# Side-chain changes in a minibinder against an AbiEii/AbiGii family toxin

The target is a nucleotidyl transferase of the AbiEii/AbiGii toxin family, from Bacteroidota: MRNGLTPSINNIIEAVSTLNSIKDYVLCGGTSLAIQLGHRQSEDLDFMAWRVSKDRKPEVDWPTISKELEEKVGHIDNMDLLGFDQVIFLVRGVKISFYVSDKLAPAMTTLVYLGNIKLASIEAILAMKLEVMLRRMKFRDYYDVYSIIKNGGDITLGIDSAIKYSQFRLKRKSIVTMLLSGQFSKDTNFGQFNPVYDVTEEQMRNFLLLKMQEAGI

The starting binder is a helical miniprotein of 88 residues: MSKKAKKEIYPILLELYYLLRDLQEKREKKKRDGDESLKKQIEDLRKQAEKVYREFEKKADELIKEGEATEEEVKAIKKQLREFIDRD

The two are predicted to dock like this:
């Protein structure tokens, strides 16, 4: 059975699903992917929203969110304000982040998962991961990209979507070079996420190379 | 940031948050509706936000000197606040 959730998230996910504050957000990142693919477990809740107008600066209503978390989920053990557009809470052992991106949302159809929790589409997750990976070269993200493509994802559409999501600031060549020649730092605890594919970075690189060759890129 | 730093800084950031939200709403309304009567309210809010920003800046610098916050943490917040206040 594909659950994708750690015990800590399982303990709070129903309470989180009742939050009114998440209605305008989409669950993204590794946990959204893990729920949908079952390729590994994931331990964070990453909620995202996007700019809807060039006249509205992205912001997170962290005072309202923190009040609702305390009322419905549990005591906030830590809150990190990283800017007006990003906050990270620690509640009952789970990191719950809220981020409003200055970018326009990637094209997607969200999936209602539980209560007010909506999941980003796998295609949107792929685009967002490819867009961010040039700034953070993490093995976990590489494994996620590999897993998406192994399960039928389209690497060409993913790259093109990442370029569009970057507002055309990224070039195809940069993304391809990153995927085929990059060095990805490994999480010290990655094995505890129970990844279902036993693959090395080199094996993933060779697989992605093959997929790009098949697509003519 | 230490727990002490958060207790001292976050109330100031909360005051700024409400000022900047109100400022943004009025800027958007003025642009959308062409309502020049909002010009004075926008300027008054900008001045209020600037005053509270300077209070934040002073407290943050003190906390850095005390080892309760890092320059990197504070720099990121300052950048976002300046962009918000200086918009237009």
């Amino acid at each position: 059975m594909r659950n994708g959730l750690t015990p800590s998230i399982n303990n709070i996910i129903e309470a989180v699903s009742t939050l009114n504050s998440i209605k305008d957000y989409v669950l993204c990142g590794g946990t959204s992917l893990a729920i949908q693919l079952g390729h590994r477990q994931s331990e964070d809740l990453d909620f995202m929203a996007w700019r809807v107008s060039k006249d509205r600066k992205p912001e997170v209503d962290w005072p309202t969110i923190s009040k609702e978390l305390e009322e419905k989920v549990g005591h906030i053990d830590n809150m990190d304000l990283l800017g007006f557009d990003q906050v990270i809470f620690l509640v009952r052992g789970v990191k719950i982040s809220f981020y409003v991106s200055d970018k326009l949302a990637p094209a997607m159809t969200t999936l209602v998962y539980l209560g007010n929790i909506k999941l980003a589409s796998i295609e949107a997750i792929l685009a967002m991961k490819l867009e961010v990976m040039l700034r953070r070269m993490k093995f976990r993200d590489y494994y996620d990209v590999y897993s998406i493509i192994k399960n039928g994802g389209d690497i060409t559409l993913g790259i093109d979507s990442a370029i569009k999501y970057s507002q055309f600031r990224l070039k195809r060549k940069s993304i391809v070079t990153m995927l085929l020649s990059g060095q990805f730092s490994k999480d010290t605890n990655f094995g505890q996420f129970n990844p279902v594919y036993d693959v090395t970075e080199e094996q993933m690189r060779n697989f992605l190379l093959l997929k790009m060759q098949e697509a003519g890129i | 940031m230490s727990k002490k730093a958060k207790k001292e800084i976050y109330p100031i950031l909360l005051e700024l948050y409400y000022l900047l939200r109100d400022l943004q709403e009025k800027r958007e309304k003025k642009k959308r509706d062409g309502d020049e009567s909002l010009k004075k309210q926008i300027e008054d809010l900008r001045k209020q936000a600037e005053k509270v920003y300077r209070e934040f800046e002073k407290k943050a610098d003190e906390l850095i000197k005390e080892g309760e916050a890092t320059e990197e943490e504070v720099k990121a917040i300052k950048k976002q606040l300046r962009e918000f206040i200086d918009r237009d």

The site has two main parts. Target residues Asp55 to Asp61 form a highly charged loop leading into a helix at Trp62 and Pro63. Target residues Asn78 to Gly83 form a strand, followed by a loop carrying Phe84 and Asp85. The binder meets this surface mainly with its first and third helices.

All structures and binding changes described here are computational predictions, not experimental observations. Each variant is built on and compared with the reference, meaning the best design so far.

## Arginine in place of Lys31

Here the binder carries arginine in place of Lys31, and it is predicted to match the reference in binding the target. The lysine, on the first helix, lies against target Asp55 and forms a salt bridge with it. Arginine keeps the charge but hardly reaches that aspartate. Elsewhere, binder Tyr17 gains contact with target Trp62, and binder Gln24 hydrogen-bonds to target Glu59. These gains may compensate, or the bridge may contribute little. Lys31 stays.

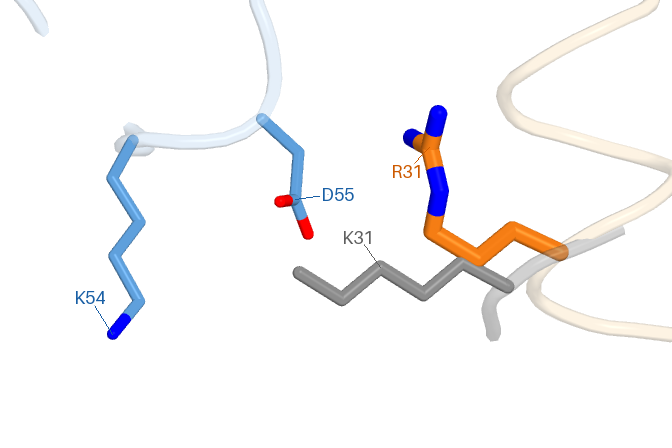
Arginine (orange) in place of binder Lys31 (gray), with target Lys54 and Asp55 in blue. Each close-up shows one of several predicted models, with close polar atoms joined by dashes; some don't hold up in repeat predictions, and the text doesn't count them.

## Alanine in place of Arg87

If the binder takes on alanine in place of Arg87, its engagement with the target is expected to improve. The arginine, in the binder's tail, touches target Asp55 and hydrogen-bonds to the backbone of Lys54 and Asp55, but also sits near the target's positively charged Arg51.

Alanine makes no lasting contact. Binder Glu83 also loses its salt bridge to target Lys57, and binder Glu28 its packing against target Arg56. Relief of the repulsion between arginines plausibly outweighs all these losses. This variant becomes the reference.

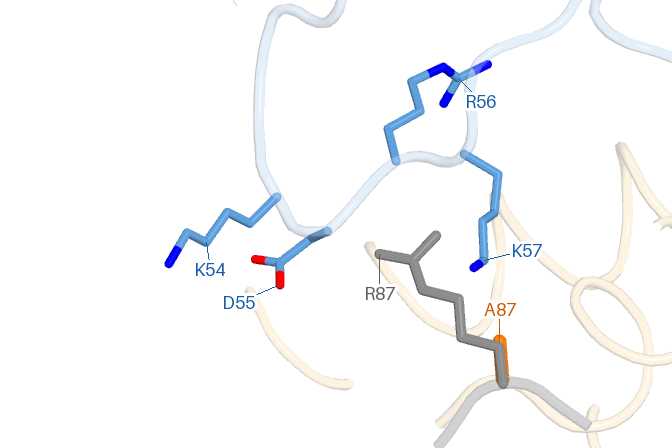
Alanine in place of binder Arg87, with target Lys54, Asp55, Arg56 and Lys57.

## Lysine in place of Glu28

With lysine in place of Glu28, the modelled complex seems more loosely bound. The glutamate, on the first helix, forms a salt bridge with target Arg56, whereas lysine finds no stable partner. Reversing the charge removes an attraction, which probably explains the loss. Glu28 is kept.

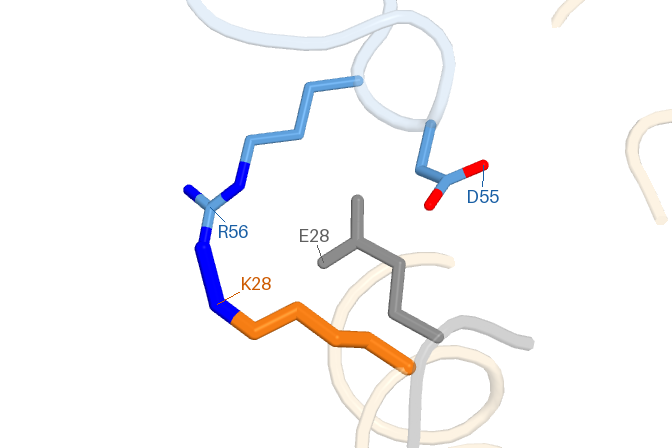
Lysine in place of binder Glu28, with target Asp55 and Arg56.

## Leucine in place of Gln24

Leucine in place of Gln24 weakens predicted binding. Both side chains reach from the first helix to rest against target Arg56, but only glutamine hydrogen-bonds to the backbone of target Lys57. Leucine's side chain has no polar group, and packing alone appears insufficient here. Gln24 stays.

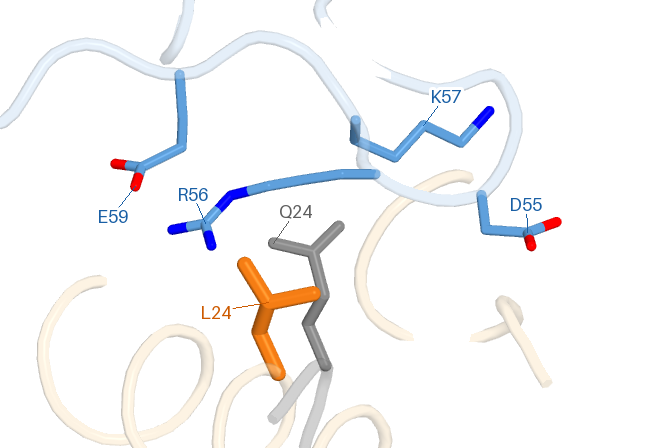
Leucine in place of binder Gln24, with target Asp55, Arg56, Lys57 and Glu59.

## Asparagine in place of Glu73

This variant carries asparagine in place of Glu73 and is predicted to outperform the reference. The change removes a negative charge from the third helix, but neither residue makes sustained contact with the target, so the contacts do not explain the gain. Asn73 joins Ala87 in the reference.

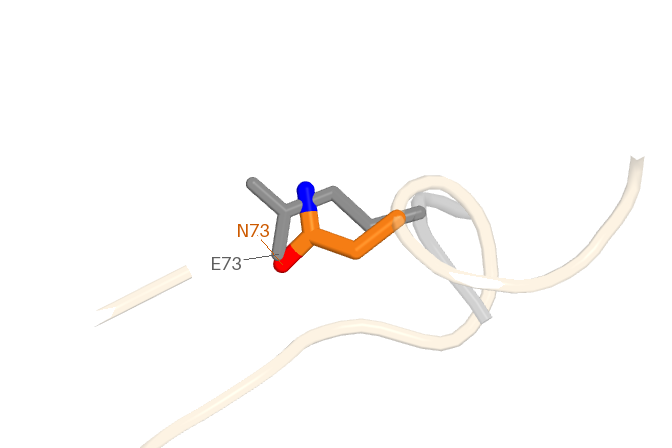
Asparagine in place of binder Glu73, with no target residue near enough to draw.

## Glutamate in place of Gln80

If the binder takes on glutamate in place of Gln80, its engagement is expected to be severely impaired. The glutamine, on the third helix, touches target Gly83 and hydrogen-bonds to target Asp85 and the backbone of target Phe84. Glutamate has nearly the same shape, and it still packs here and bonds to the backbone of both loop residues. However, it brings a negative charge beside Asp85, and that repulsion is the likely cost. The reference keeps Gln80.

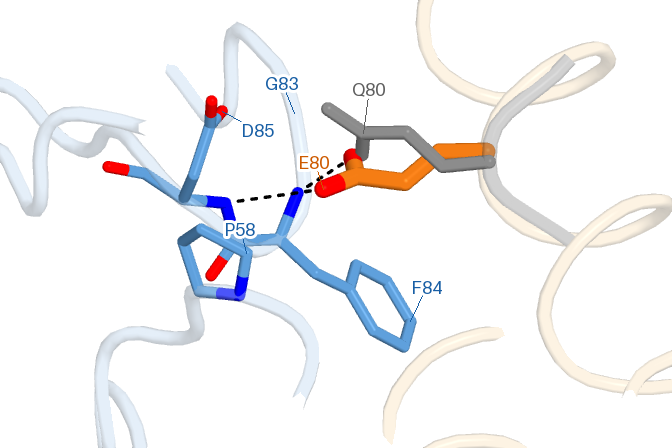
Glutamate in place of binder Gln80, with target Pro58, Gly83, Phe84 and Asp85.

## Valine in place of Leu13

With valine in place of Leu13, the modelled complex seems far more loosely bound. The leucine, on the first helix, nestles against the target's hydrophobic Leu81 and Phe84. The variant cannot be placed reliably on the target, so its contacts are unknown. Valine is shorter and less suited to helices, and either property could matter. Leu13 stays.

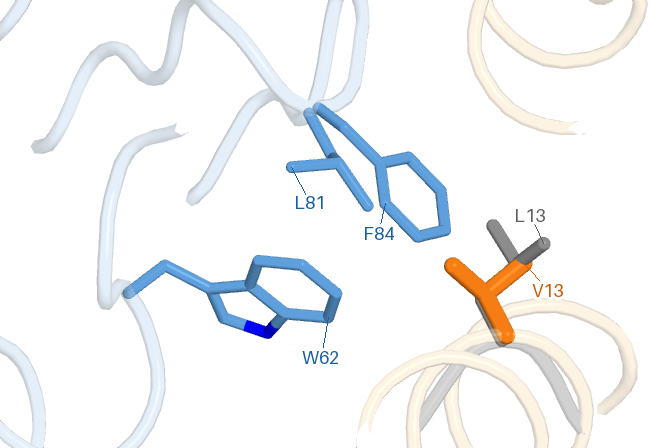
Valine in place of binder Leu13, overlaid on the reference pose, with target Trp62, Leu81 and Phe84.

## Tyrosine in place of Gln80

Tyrosine in place of Gln80 leaves predicted binding essentially unchanged. Glutamine's hydrogen bonds to target Phe84 and Asp85 disappear, but tyrosine lies against both residues and target Lys57, and hydrogen-bonds to the backbone of target Pro58. Binder Leu20 also gains contact with target Phe84, and binder Ile77 with target Gly83 and Phe84. This looks like an even trade, and the change is not carried forward.

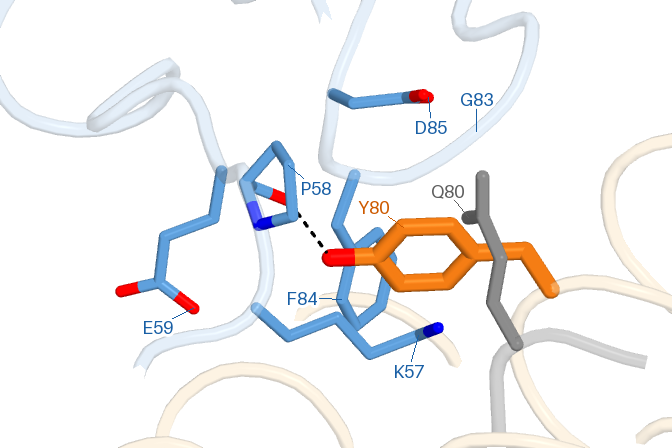
Tyrosine in place of binder Gln80, with target Lys57, Pro58, Glu59, Gly83, Phe84 and Asp85.

## Serine in place of Tyr18

Here the binder carries serine in place of Tyr18, and its predicted binding falls far below the reference. The tyrosine, on the first helix, rests against target Pro63, and aromatic rings often pair well with proline. Serine is probably too small to supply that surface, although the variant yields no trustworthy bound structure to confirm this. Tyr18 is retained.

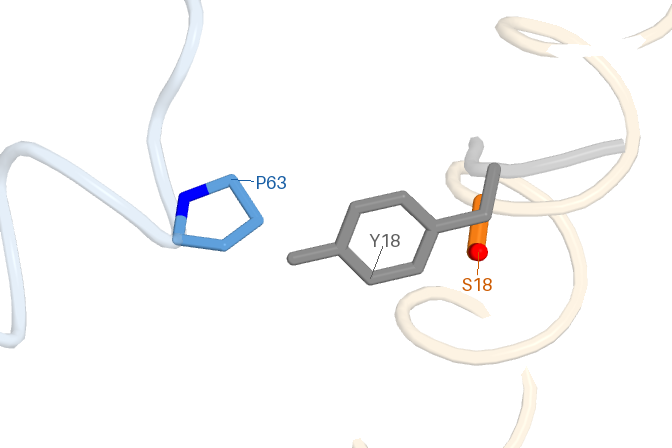
Serine in place of binder Tyr18, with target Pro63.

## Arginine in place of Lys6

If the binder takes on arginine in place of Lys6, its engagement is predicted to suffer greatly. Early in the first helix, the lysine hydrogen-bonds to target Asn78 and the backbone of Met79, and forms a salt bridge with target Asp80. How the arginine variant would sit is uncertain. Since the charge is conserved, its broad, flat tip may simply fit poorly where lysine's compact amine does well. Lys6 stays.

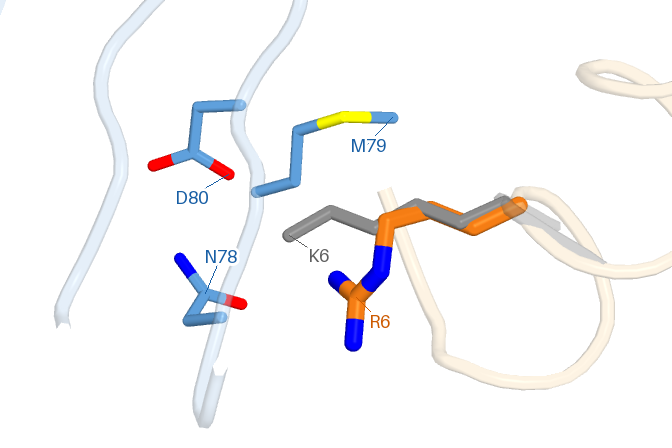
Arginine in place of binder Lys6, with target Asn78, Met79 and Asp80.

## Leucine in place of Gln80

With leucine in place of Gln80, the computed complex seems much more loosely bound. No dependable arrangement emerges for the variant, but a leucine side chain cannot reproduce glutamine's hydrogen bonds to target Phe84 and Asp85. Together with the glutamate and tyrosine results, this suggests that the position needs hydrogen bonding without a negative charge. Gln80 remains.

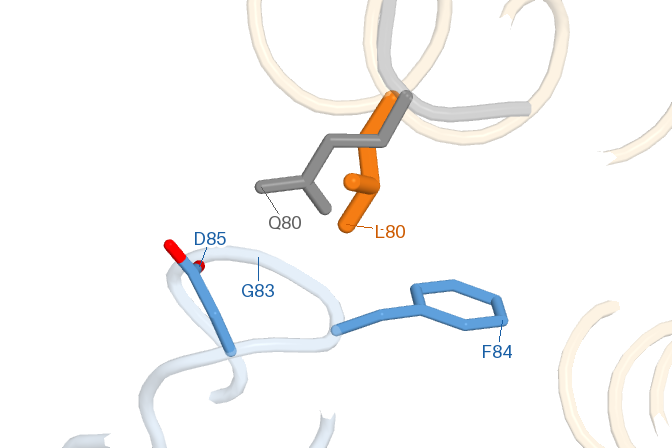
Leucine in place of binder Gln80, overlaid on the reference pose, with target Gly83, Phe84 and Asp85.

## Leucine in place of Tyr17

Leucine in place of Tyr17 sharply weakens predicted binding. This first-helix tyrosine spans both parts of the site, touching target Asp61, Trp62, Pro63 and Phe84 while hydrogen-bonding to Asp61. The variant's placement is too uncertain to assign contacts. Leucine is hydrophobic but lacks both ring and hydroxyl, so it presumably cannot bridge the same residues. Tyr17 is kept.

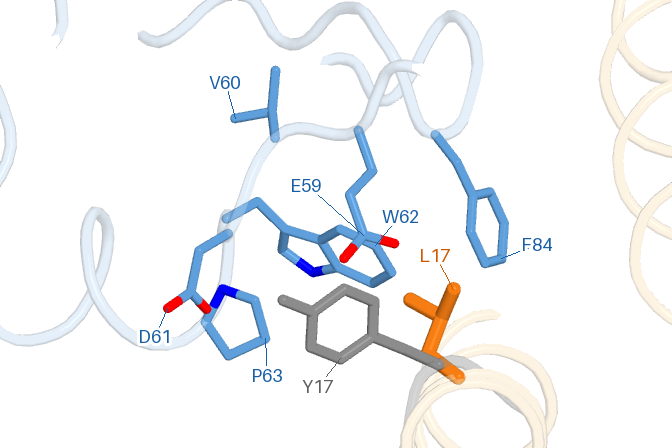
Leucine in place of binder Tyr17, overlaid on the reference pose, with target Glu59 through Pro63 and Phe84.

## Aspartate in place of Glu28

This variant carries aspartate in place of Glu28 and is predicted to bind about as well as the reference. The shorter side chain preserves the salt bridge with target Arg56. Given the earlier loss with lysine, charge seems to matter more here than length. The reference keeps Glu28.

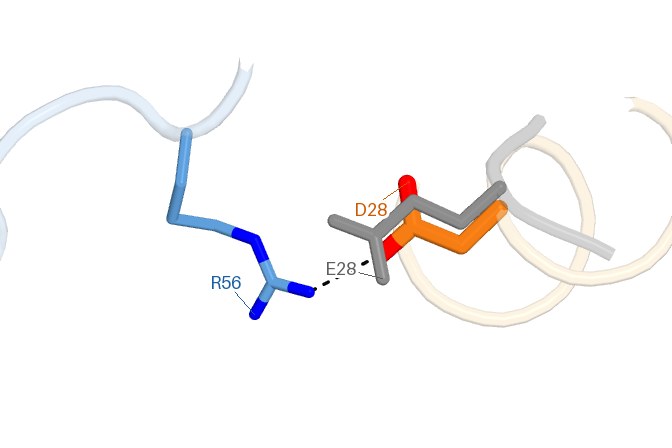
Aspartate in place of binder Glu28, with target Arg56.

## Asparagine in place of Tyr17

If the binder takes on asparagine in place of Tyr17, its engagement is expected to be much poorer. Asparagine only grazes target Trp62, Pro63 and Phe84, and the hydrogen bond to target Asp61 is gone. Neither a small polar residue nor leucine stands in for tyrosine, which suggests that the large ring, perhaps with its hydroxyl, is needed. Tyr17 stays.

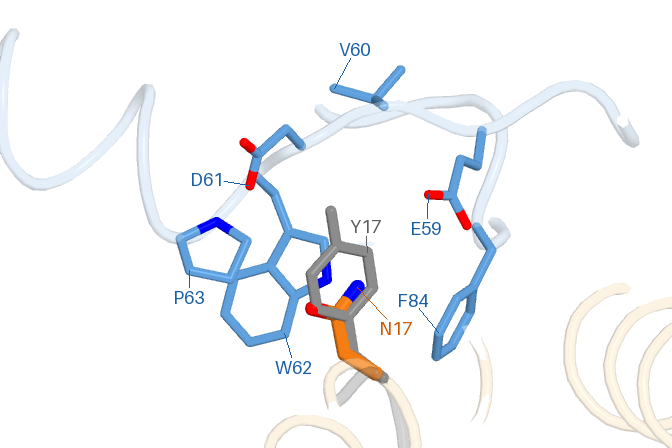
Asparagine in place of binder Tyr17, with target Glu59 through Pro63 and Phe84.

## Glycine in place of Leu81

With glycine in place of the binder's Leu81, the modelled complex seems far more tightly bound. The leucine, on the third helix, presses against target Phe84, which glycine scarcely contacts. Binder Leu16 and Leu20 now meet that ring, and binder Tyr17 gains a hydrogen bond to target Glu59. Meanwhile, binder Leu13 loses contact with target Phe84, and binder Gln80 with target Gly83.

Glycine usually destabilizes a helix, but here removing the side chain may give the target's ring room to settle against the first helix. Gly81 joins Asn73 and Ala87 in the reference.

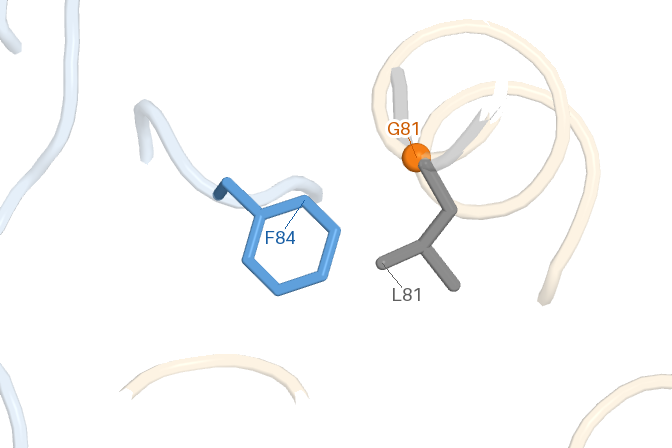
Glycine in place of binder Leu81, with target Phe84.

## Leucine in place of Gln80, beside Gly81

Leucine in place of Gln80 greatly weakens predicted binding in this setting too. Leucine touches target Gly83, but the hydrogen bonds to target Asp85 and the backbone of target Phe84 are lost. The repacking nearby apparently does not remove the need for a polar group. Gln80 is retained.

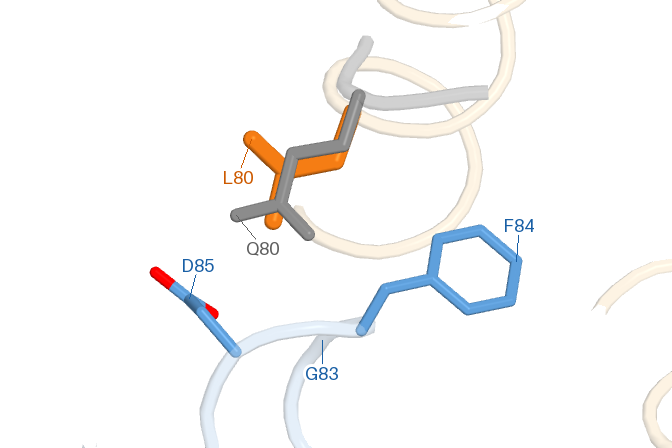
Leucine in place of binder Gln80, with target Gly83, Phe84 and Asp85.

## Histidine in place of Lys31

Here the binder carries histidine in place of Lys31, and its predicted binding is level with the reference. Histidine, shorter and mostly uncharged, gives up the salt bridge and only brushes target Asp55. Arginine also lost this bridge without penalty, so it probably adds little. Lys31 stays.

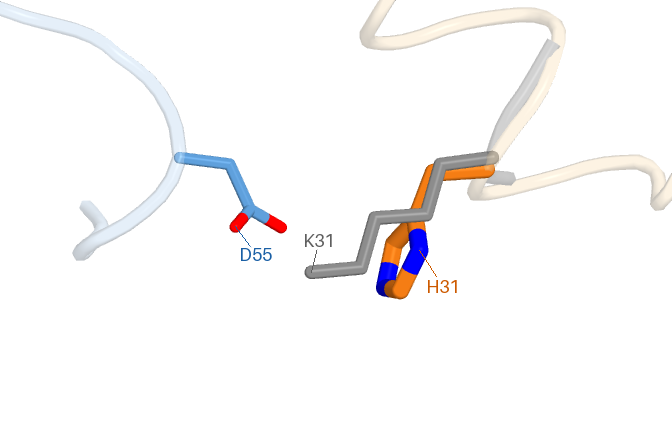
Histidine in place of binder Lys31, with target Asp55.

## The design with Asn73, Gly81 and Ala87

The best design of the series has this sequence: MSKKAKKEIYPILLELYYLLRDLQEKREKKKRDGDESLKKQIEDLRKQAEKVYREFEKKADELIKEGEATEENVKAIKKQGREFIDAD

It carries asparagine in place of Glu73, glycine in place of Leu81 and alanine in place of Arg87. It is predicted to bind far better than the starting binder, and its interface is modelled with confidence.

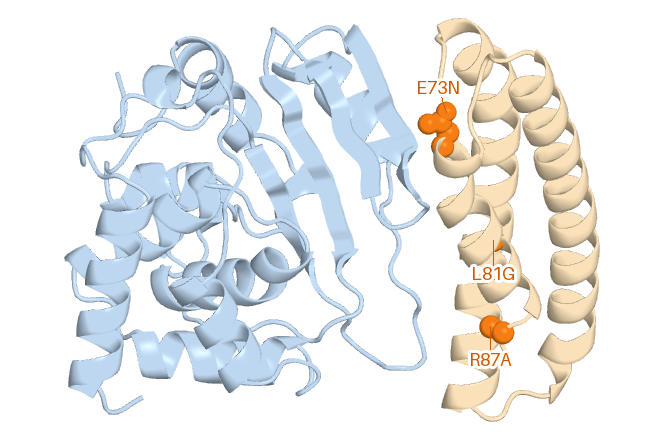
The whole final complex, with the target pale blue, the binder pale orange and the changed side chains as orange spheres.

## What this target wants from a binder

The predictions favor a first helix that covers the target's Trp62, Pro63, Leu81 and Phe84 with large hydrophobic side chains. Binder Leu13, Tyr17 and Tyr18 appear central, since every smaller replacement tried is very costly. Binder Tyr10, Leu14, Leu16 and Leu20 share this surface, and Arg21 pairs with target Asp61, though no variant tests them.

Around that core, the predictions favor specific polar partners on the binder: lysine at position 6 for the target strand, glutamine at 24 for the backbone of target Lys57, and either acidic residue at 28 for target Arg56. Position 80 does best with a neutral hydrogen-bonding side chain, glutamine or tyrosine, while 31 tolerates both replacements tried. Glycine is favored over leucine at 81, apparently to make room for target Phe84, and asparagine over glutamate at 73, for reasons the contacts do not reveal.

The predictions argue against arginine at binder position 6, lysine at 28, and leucine at 24 or 80. They also disfavor like charges facing each other, as with binder Glu80 near target Asp85 or binder Arg87 near target Arg51, even when those residues make hydrogen bonds of their own.